# Designing a nanobody against a Brevundimonas S1 peptidase

The target is peptidase S1 from Brevundimonas, possibly a single domain of it: MKSLFLTAGAVALALCASSASAQQTINLSAGFLPDPVEVDIYSGGPNDASDLGGSCVGSIAGSPDVVVNFRSQGGALSFSHVSGGDTSLIINGPDGRYYCNDDSNGLNPVLTWGSAPSGQYDVWVGAVGEPTGGTLLISESPL

The starting nanobody, numbered sequentially like the target rather than by an antibody scheme: QVQLQESGGGLVQAGGSLRLSCAASGNISSNSYNGWYRQAPGKEREFVAAILSSGKTFYADSVKGRFTISRDNAKNTVYLQMNSLKPEDTAVYYCASGVYEYWGQGTQVTVSS

Co-folded model of the target and the binder:
Amino acid sequence: MKSLFLTAGAVALALCASSASAQQTINLSAGFLPDPVEVDIYSGGPNDASDLGGSCVGSIAGSPDVVVNFRSQGGALSFSHVSGGDTSLIINGPDGRYYCNDDSNGLNPVLTWGSAPSGQYDVWVGAVGEPTGGTLLISESPL
Amino acid sequence: QVQLQESGGGLVQAGGSLRLSCAASGNISSNSYNGWYRQAPGKEREFVAAILSSGKTFYADSVKGRFTISRDNAKNTVYLQMNSLKPEDTAVYYCASGVYEYWGQGTQVTVSS
Repeated sequence: MKSLFLTAGAVALALCASSASAQQTINLSAGFLPDPVEVDIYSGGPNDASDLGGSCVGSIAGSPDVVVNFRSQGGALSFSHVSGGDTSLIINGPDGRYYCNDDSNGLNPVLTWGSAPSGQYDVWVGAVGEPTGGTLLISESPL
Repeated sequence: QVQLQESGGGLVQAGGSLRLSCAASGNISSNSYNGWYRQAPGKEREFVAAILSSGKTFYADSVKGRFTISRDNAKNTVYLQMNSLKPEDTAVYYCASGVYEYWGQGTQVTVSS
């Protein structure tokens, strides 16, 4: 007696591909327009940002949510995630260091370079509570 | 420079409504972010609502469904419609332009039981 079971394995592969987005890469030069740049980012992921030390908190993805390649002229560069939920910012700057801010006062997280170096900024938006949708603002004005 | 002035606060019974206004003046070159924040006595300032230049809106969970942020660009004014008010909504309400760049002086909202 041969048991005929449906081979449903191929159907499961299609579902995983449709829900995941590749992280974004944004190339900006000083003086960019629009200012701010708006990037929709959903917070969260499987990794604990506290493993990075310092003030880093929240659940983050394995890869950056956004990679920003910035050509600076020595001016300011600011990042903020605006949402209705509890989120944090984690940025690996061009110097290879991690910079972190959360909304510990019920405010949206902000990270600002007063004199931003040129290079690659790897950006995560962490979920401090439940994952939530929001918008990353990237600006040469203080946020 | 941008100057912000809140108005519309006051004393209201629980279940009532208020509409706050935030009038902006000065060199208003950016409308990238407008927000409302509040601070109750003995507590830290907390986020209430925001509206982006794109028109996207965000609300704290505690006010979602009860409060509505809007903006009239012709009047350079941001509004917070507050319905179904509760005693825990008692606070000084501050408007902001830019995430923390410009702040108003605040308007008191008191909700009595």

All structures and binding outcomes here come from computation, not from measurement.

## 1. What does F58R do in the binder's CDR2 loop?

Result: Predicted affinity falls. The original Phe58 rests against the target's Val82, Ser83 and Gly134. Arginine lets go of Ser83 but adds a salt bridge to Asp40 and hydrogen bonds to Thr135 and the Gly134 backbone. These look like gains, yet a flat ring may cover this surface better than a flexible, charged chain that is costly to pull out of water. The starting design remains the parent, the best so far and the base for the next substitution.

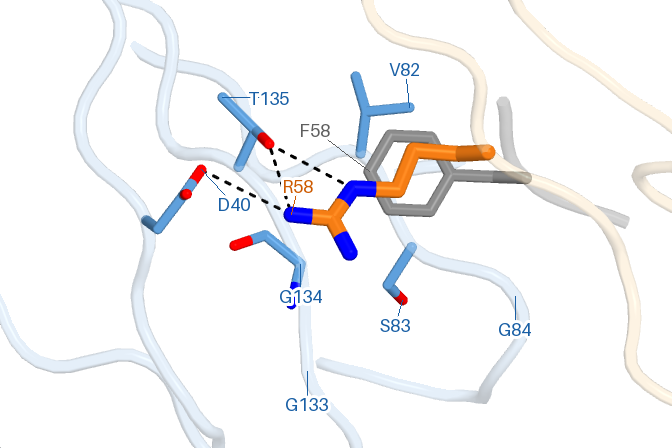
F58R near the target's Asp40, Val82, Gly134 and Thr135, with the old side chain gray, the new one orange and target residues blue. The close-ups each come from a single predicted structure, whose polar contacts are dashed; the text goes by what most predictions agree on, which may be fewer bonds.

## 2. How does L52R, also in CDR2, fare?

Result: It underperforms badly in silico. The parent's Leu52 sits against the target's Val82 and Thr135. No reliable pose emerges with arginine, so its contacts are unknown. A long, charged side chain is probably a poor fit for this partly hydrophobic spot.

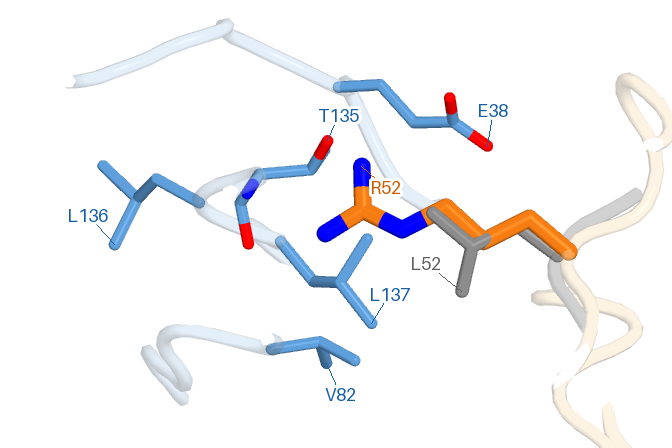
L52R laid onto the parent's pose, near the target's Glu38, Val82, Thr135 and Leu137.

## 3. What happens with F58L+Y100F, spanning CDR2 and CDR3?

Result: The pair ranks far worse, and its binding geometry is uncertain. Leucine removes the ring that lay on the target's Val82, Ser83 and Gly134. Phenylalanine removes the hydroxyl from the binder's Tyr100, which touches the target's Leu107 and Val110 and hydrogen-bonds to the Asn108 backbone. Either loss could matter, and this design cannot separate them.

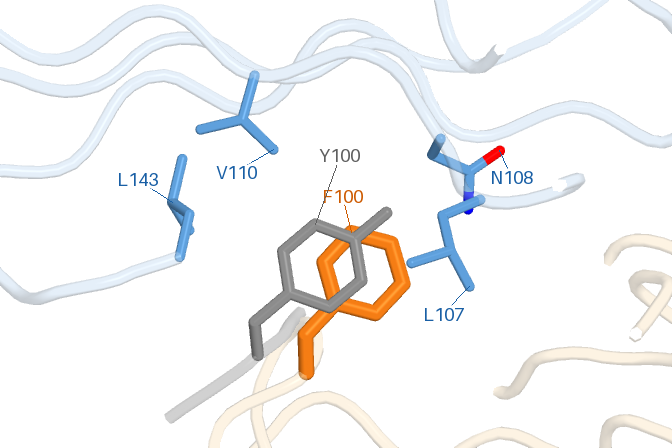
The Y100F half of the pair, with the target's Leu107, Asn108, Val110 and Leu143.

## 4. What about S53E+Y100F?

Result: This combination is predicted to be harmful. In CDR2, the binder's Ser53 hydrogen-bonds to the target's Glu38, whereas glutamate only grazes it and brings a like charge close. Meanwhile, Phe100 contacts the target's Leu143 in place of Leu107, Asn108 and Val110. Both substitutions give up a hydrogen bond, so neither can take the blame alone.

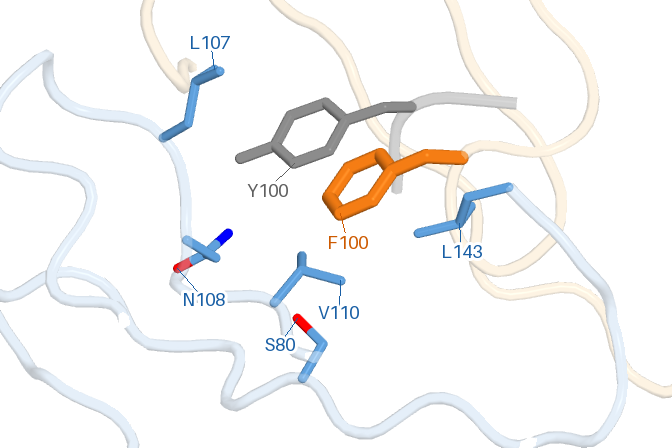
Y100F from this pair, among the target's Ser80, Leu107, Asn108, Val110 and Leu143.

## 5. What does Y100F do by itself?

Result: It ranks worse than the parent, with no dependable pose. The only chemical difference is the missing hydroxyl, which suggests that the hydrogen bond to the target's Asn108 backbone helps anchor CDR3. A purely hydrophobic ring does not seem to be enough here.

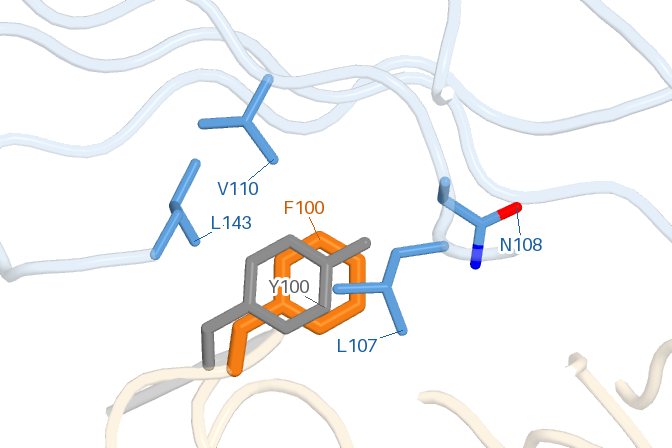
Y100F alone, beside the target's Leu107, Asn108, Val110 and Leu143.

## 6. How do the threonines of S53T+S54T compare with serines?

Result: They underperform in silico. Both of the parent's CDR2 serines hydrogen-bond to the target's Glu38. The new Thr54 keeps its bond and adds some packing, but Thr53 is left with only marginal contact. Threonine's extra methyl group may make the loop harder to fit around the glutamate, though the two substitutions are not tested apart.

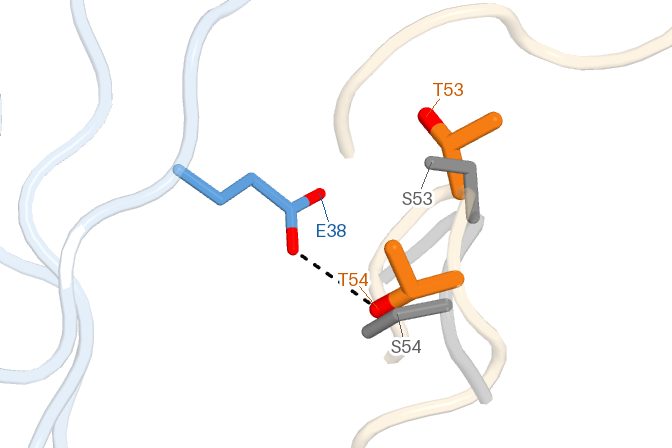
S53T+S54T next to the target's Glu38.

## 7. What does adding a hydroxyl with F58Y do?

Result: Predicted affinity rises. Tyrosine keeps phenylalanine's contacts with the target's Val82, Ser83 and Gly134, and extends to Thr135, hydrogen-bonding to both its backbone and its side chain. Elsewhere, the binder's framework residue Glu44 comes against the target's Asn105. Unlike arginine, tyrosine adds polar contacts while preserving the ring, which is the likely reason for the gain. This design becomes the parent.

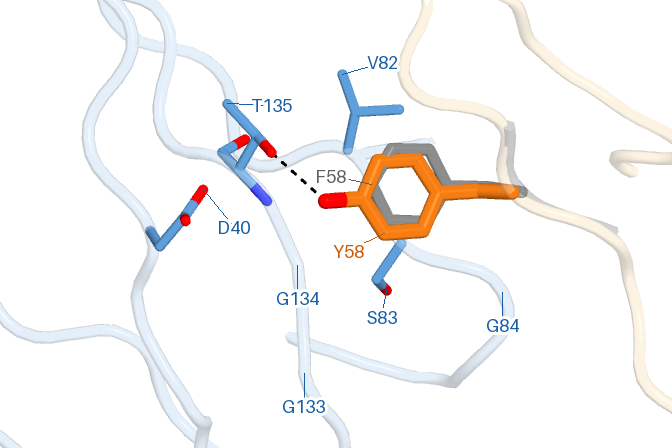
F58Y with the target's Val82, Ser83, Gly134 and Thr135.

## 8. How does Y58T, a smaller hydroxyl-bearing residue, perform?

Result: It ranks far worse than the new parent. Threonine still touches the target's Val82 and Ser83, but loses Gly134 and all contact with Thr135. The binder's Leu52 also comes away from Val82. A hydroxyl apparently helps only if the side chain is long enough to deliver it.

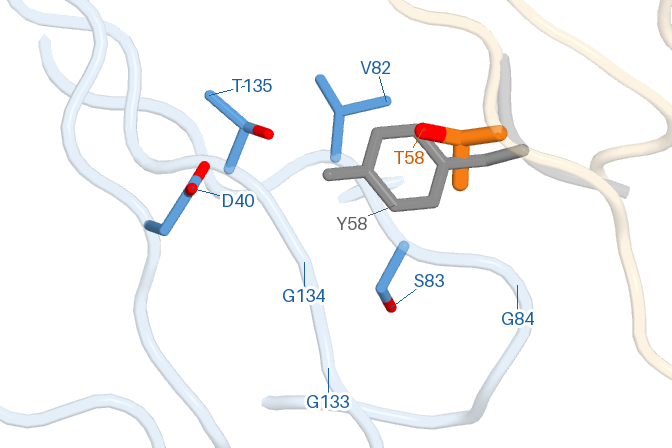
Y58T, shown with the target's Val82, Ser83, Gly134 and Thr135.

## 9. What happens next door with Y59G?

Result: The substitution is predicted to be harmless, ranking about level with the parent. The binder's Tyr59 only brushes the target's Gly84, and glycine does the same. This side chain seems to contribute little to the interface. With no gain, the parent keeps Tyr59.

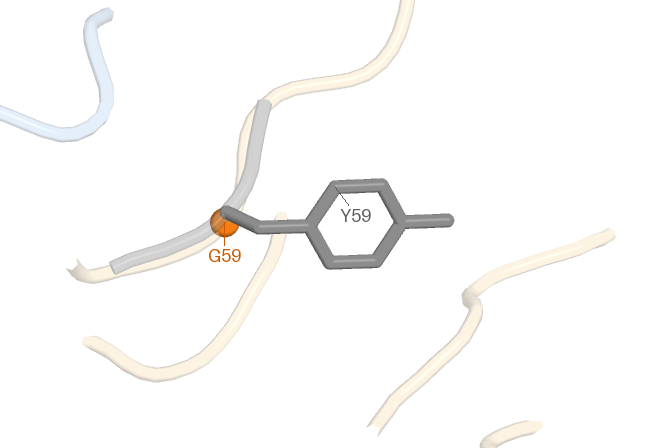
Y59G, with no target residue near enough to be drawn.

## 10. What is the effect of a larger hydrophobic residue, L52F?

Result: Predicted affinity falls sharply. In this parent, Leu52 lies against the target's Glu38, Val82 and Thr135. Phenylalanine keeps all of these and reaches Leu137, but the binder's Ser53 and Ser54 lose their hydrogen bonds to Glu38. The bulkier ring probably nudges the loop out of position, so extra packing at one residue comes at its neighbors' expense.

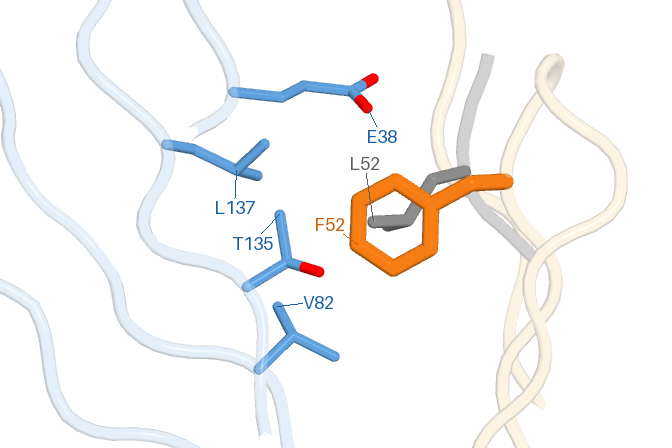
L52F among the target's Glu38, Val82, Thr135 and Leu137.

## 11. Where does S54D+Y58T rank?

Result: It ranks far worse, and the complex cannot be modelled with confidence. Aspartate replaces the binder's hydrogen-bond donor to the target's Glu38 with a negative charge, while threonine removes the ring that reaches Thr135. Repulsion is plausible, but Y58T is already very harmful in silico on its own, so the effect of S54D remains unknown.

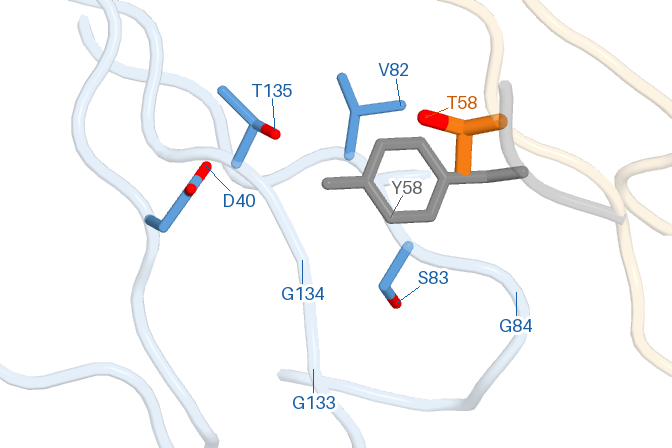
The Y58T half of the pair, near the target's Val82, Ser83, Gly134 and Thr135.

## 12. What does Y100Q do in CDR3?

Result: It outperforms the parent in silico. Like tyrosine, glutamine lies against the target's Leu107 and Val110 and hydrogen-bonds to the Asn108 backbone, though it packs less on Asn108 itself. The contacts alone do not explain the gain. Read alongside Y100F, however, the outcome suggests that this position needs a polar tip more than an aromatic ring. The parent now carries F58Y+Y100Q.

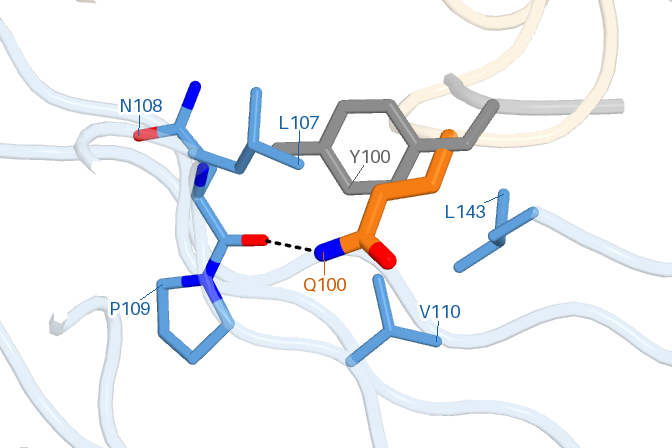
Y100Q with the target's Leu107, Asn108, Pro109 and Val110.

## 13. How does S53G+E101Y, in CDR2 and CDR3, compare?

Result: The pair is predicted to be helpful. The binder's Gly53 hydrogen-bonds to the target's Glu38 through its backbone, taking over from the serine side chain. At position 101, glutamate touches only the target's Pro142, while tyrosine also covers Leu143, and a ring should suit these nonpolar residues better than a charge.

Elsewhere, the binder's Leu52 gains contact with the target's Leu137 and Gln100 with Asn108, while Val99 leaves the target's Val110. Either substitution, or both, could account for the gain, and both pass into the parent.

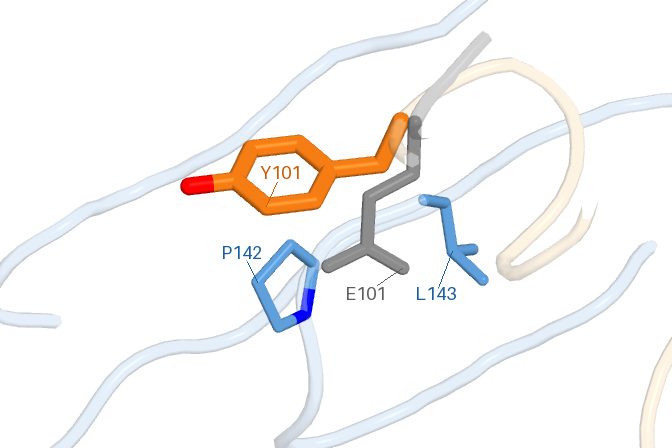
E101Y from this pair, beside the target's Pro142 and Leu143.

## 14. What does Y58T do in this parent?

Result: It ranks worse. Of tyrosine's partners on the target, threonine retains only Ser83, giving up Val82, Gly134 and the hydrogen bonds to Thr135. The binder's Leu52 again loses the target's Val82, and Tyr33 in CDR1 loses Leu137. The ring at position 58 seems to help seat the surrounding residues too.

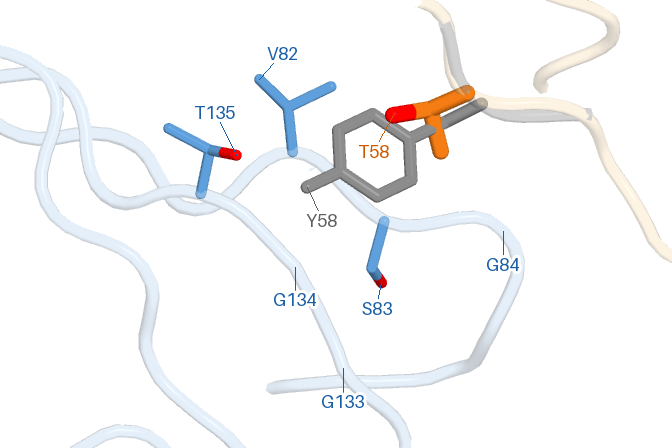
Y58T in the updated parent, with the target's Val82, Ser83, Gly134 and Thr135.

## 15. And L52R in this parent?

Result: Predicted affinity falls steeply, and once more there is no trustworthy pose. The binder's Leu52 now nestles among the target's Glu38, Val82, Thr135 and Leu137. Arginine could in principle pair with Glu38, but both it and phenylalanine fare poorly here, which points to a space sized for a medium aliphatic side chain.

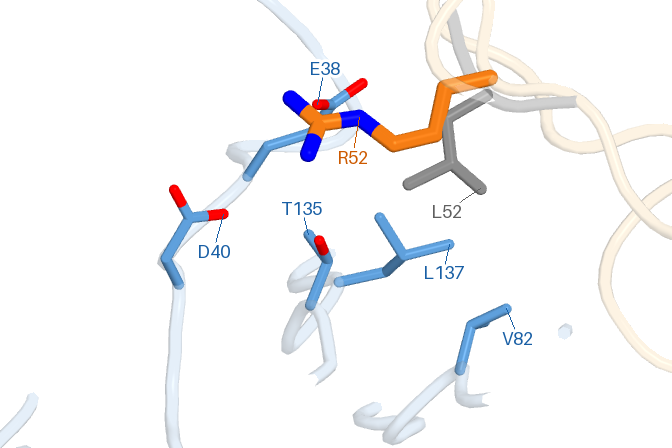
L52R laid onto the parent's pose, near the target's Glu38, Asp40, Val82, Thr135 and Leu137.

## 16. How does Y58R measure up?

Result: It underperforms by a wide margin in silico. As in design 1, the binder's Arg58 forms a salt bridge with the target's Asp40 and hydrogen-bonds to Thr135 and the Gly134 backbone. It gives up tyrosine's packing on Ser83 and Thr135 and the bond to the Thr135 backbone. The binder's Phe47 gains contact with the target's Val82 and Ser83, but Leu52 loses Val82. The salt bridge apparently cannot make up for the missing ring.

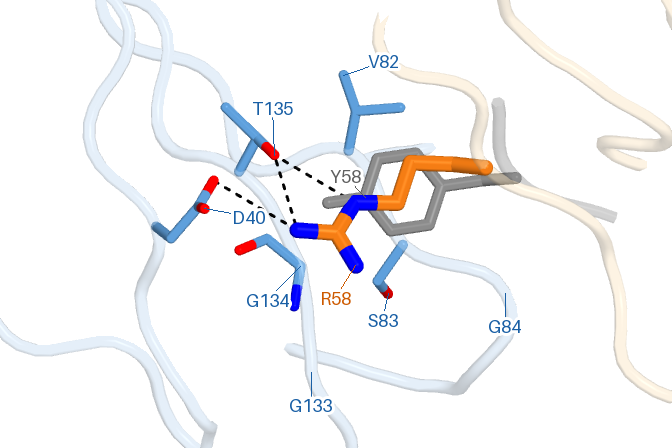
Y58R with the target's Asp40, Val82, Ser83, Gly134 and Thr135.

## What this target wants from a binder

The best overall is design 13, which carries S53G+F58Y+Y100Q+E101Y. It ranks far better than the starting nanobody, and its interface is predicted with confidence.

Its sequence: QVQLQESGGGLVQAGGSLRLSCAASGNISSNSYNGWYRQAPGKEREFVAAILGSGKTYYADSVKGRFTISRDNAKNTVYLQMNSLKPEDTAVYYCASGVQYYWGQGTQVTVSS

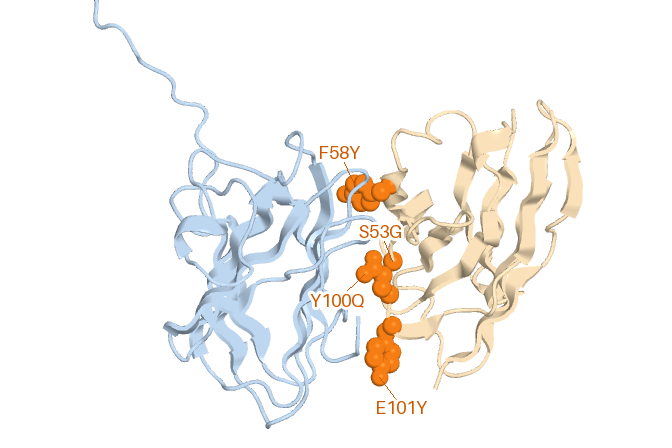
The final complex, with the target pale blue, the binder pale orange and the side chains that differ from the start as orange spheres.

In CDR2, the predictions favor an aromatic ring at position 58, ideally tyrosine, which covers the target's Val82, Ser83 and Gly134 and hydrogen-bonds to Thr135. At position 52 they favor leucine, fitted among the target's Glu38, Val82, Thr135 and Leu137. Small residues at 53 and 54, here glycine and serine, offer hydrogen bonds to the target's Glu38.

In CDR3, they favor a polar side chain at position 100 that can bond to the target's Asn108 backbone while lying against Leu107, with glutamine ahead of tyrosine. Tyrosine at 101 covers the target's Pro142 and Leu143, although it is only tested together with Gly53.

Several untested binder residues complete the modelled interface. Tyr33 contacts the target's Val82 and Leu137, Lys56 pairs with Asp40, and Val99 rests on Ser80 and Leu143. From the framework, Tyr37 meets the target's Leu107 and Asn108, while Phe47 touches Gly84 and makes a backbone hydrogen bond with Gly106.

The predictions argue against arginine or phenylalanine at 52, arginine or threonine at 58, and phenylalanine at 100. Acidic or branched residues at 53 and 54 also look unpromising, though that evidence comes only from paired substitutions. Overall, they favor side chains that fit the surface and preserve their neighbors' hydrogen bonds over those that simply add charge or bulk.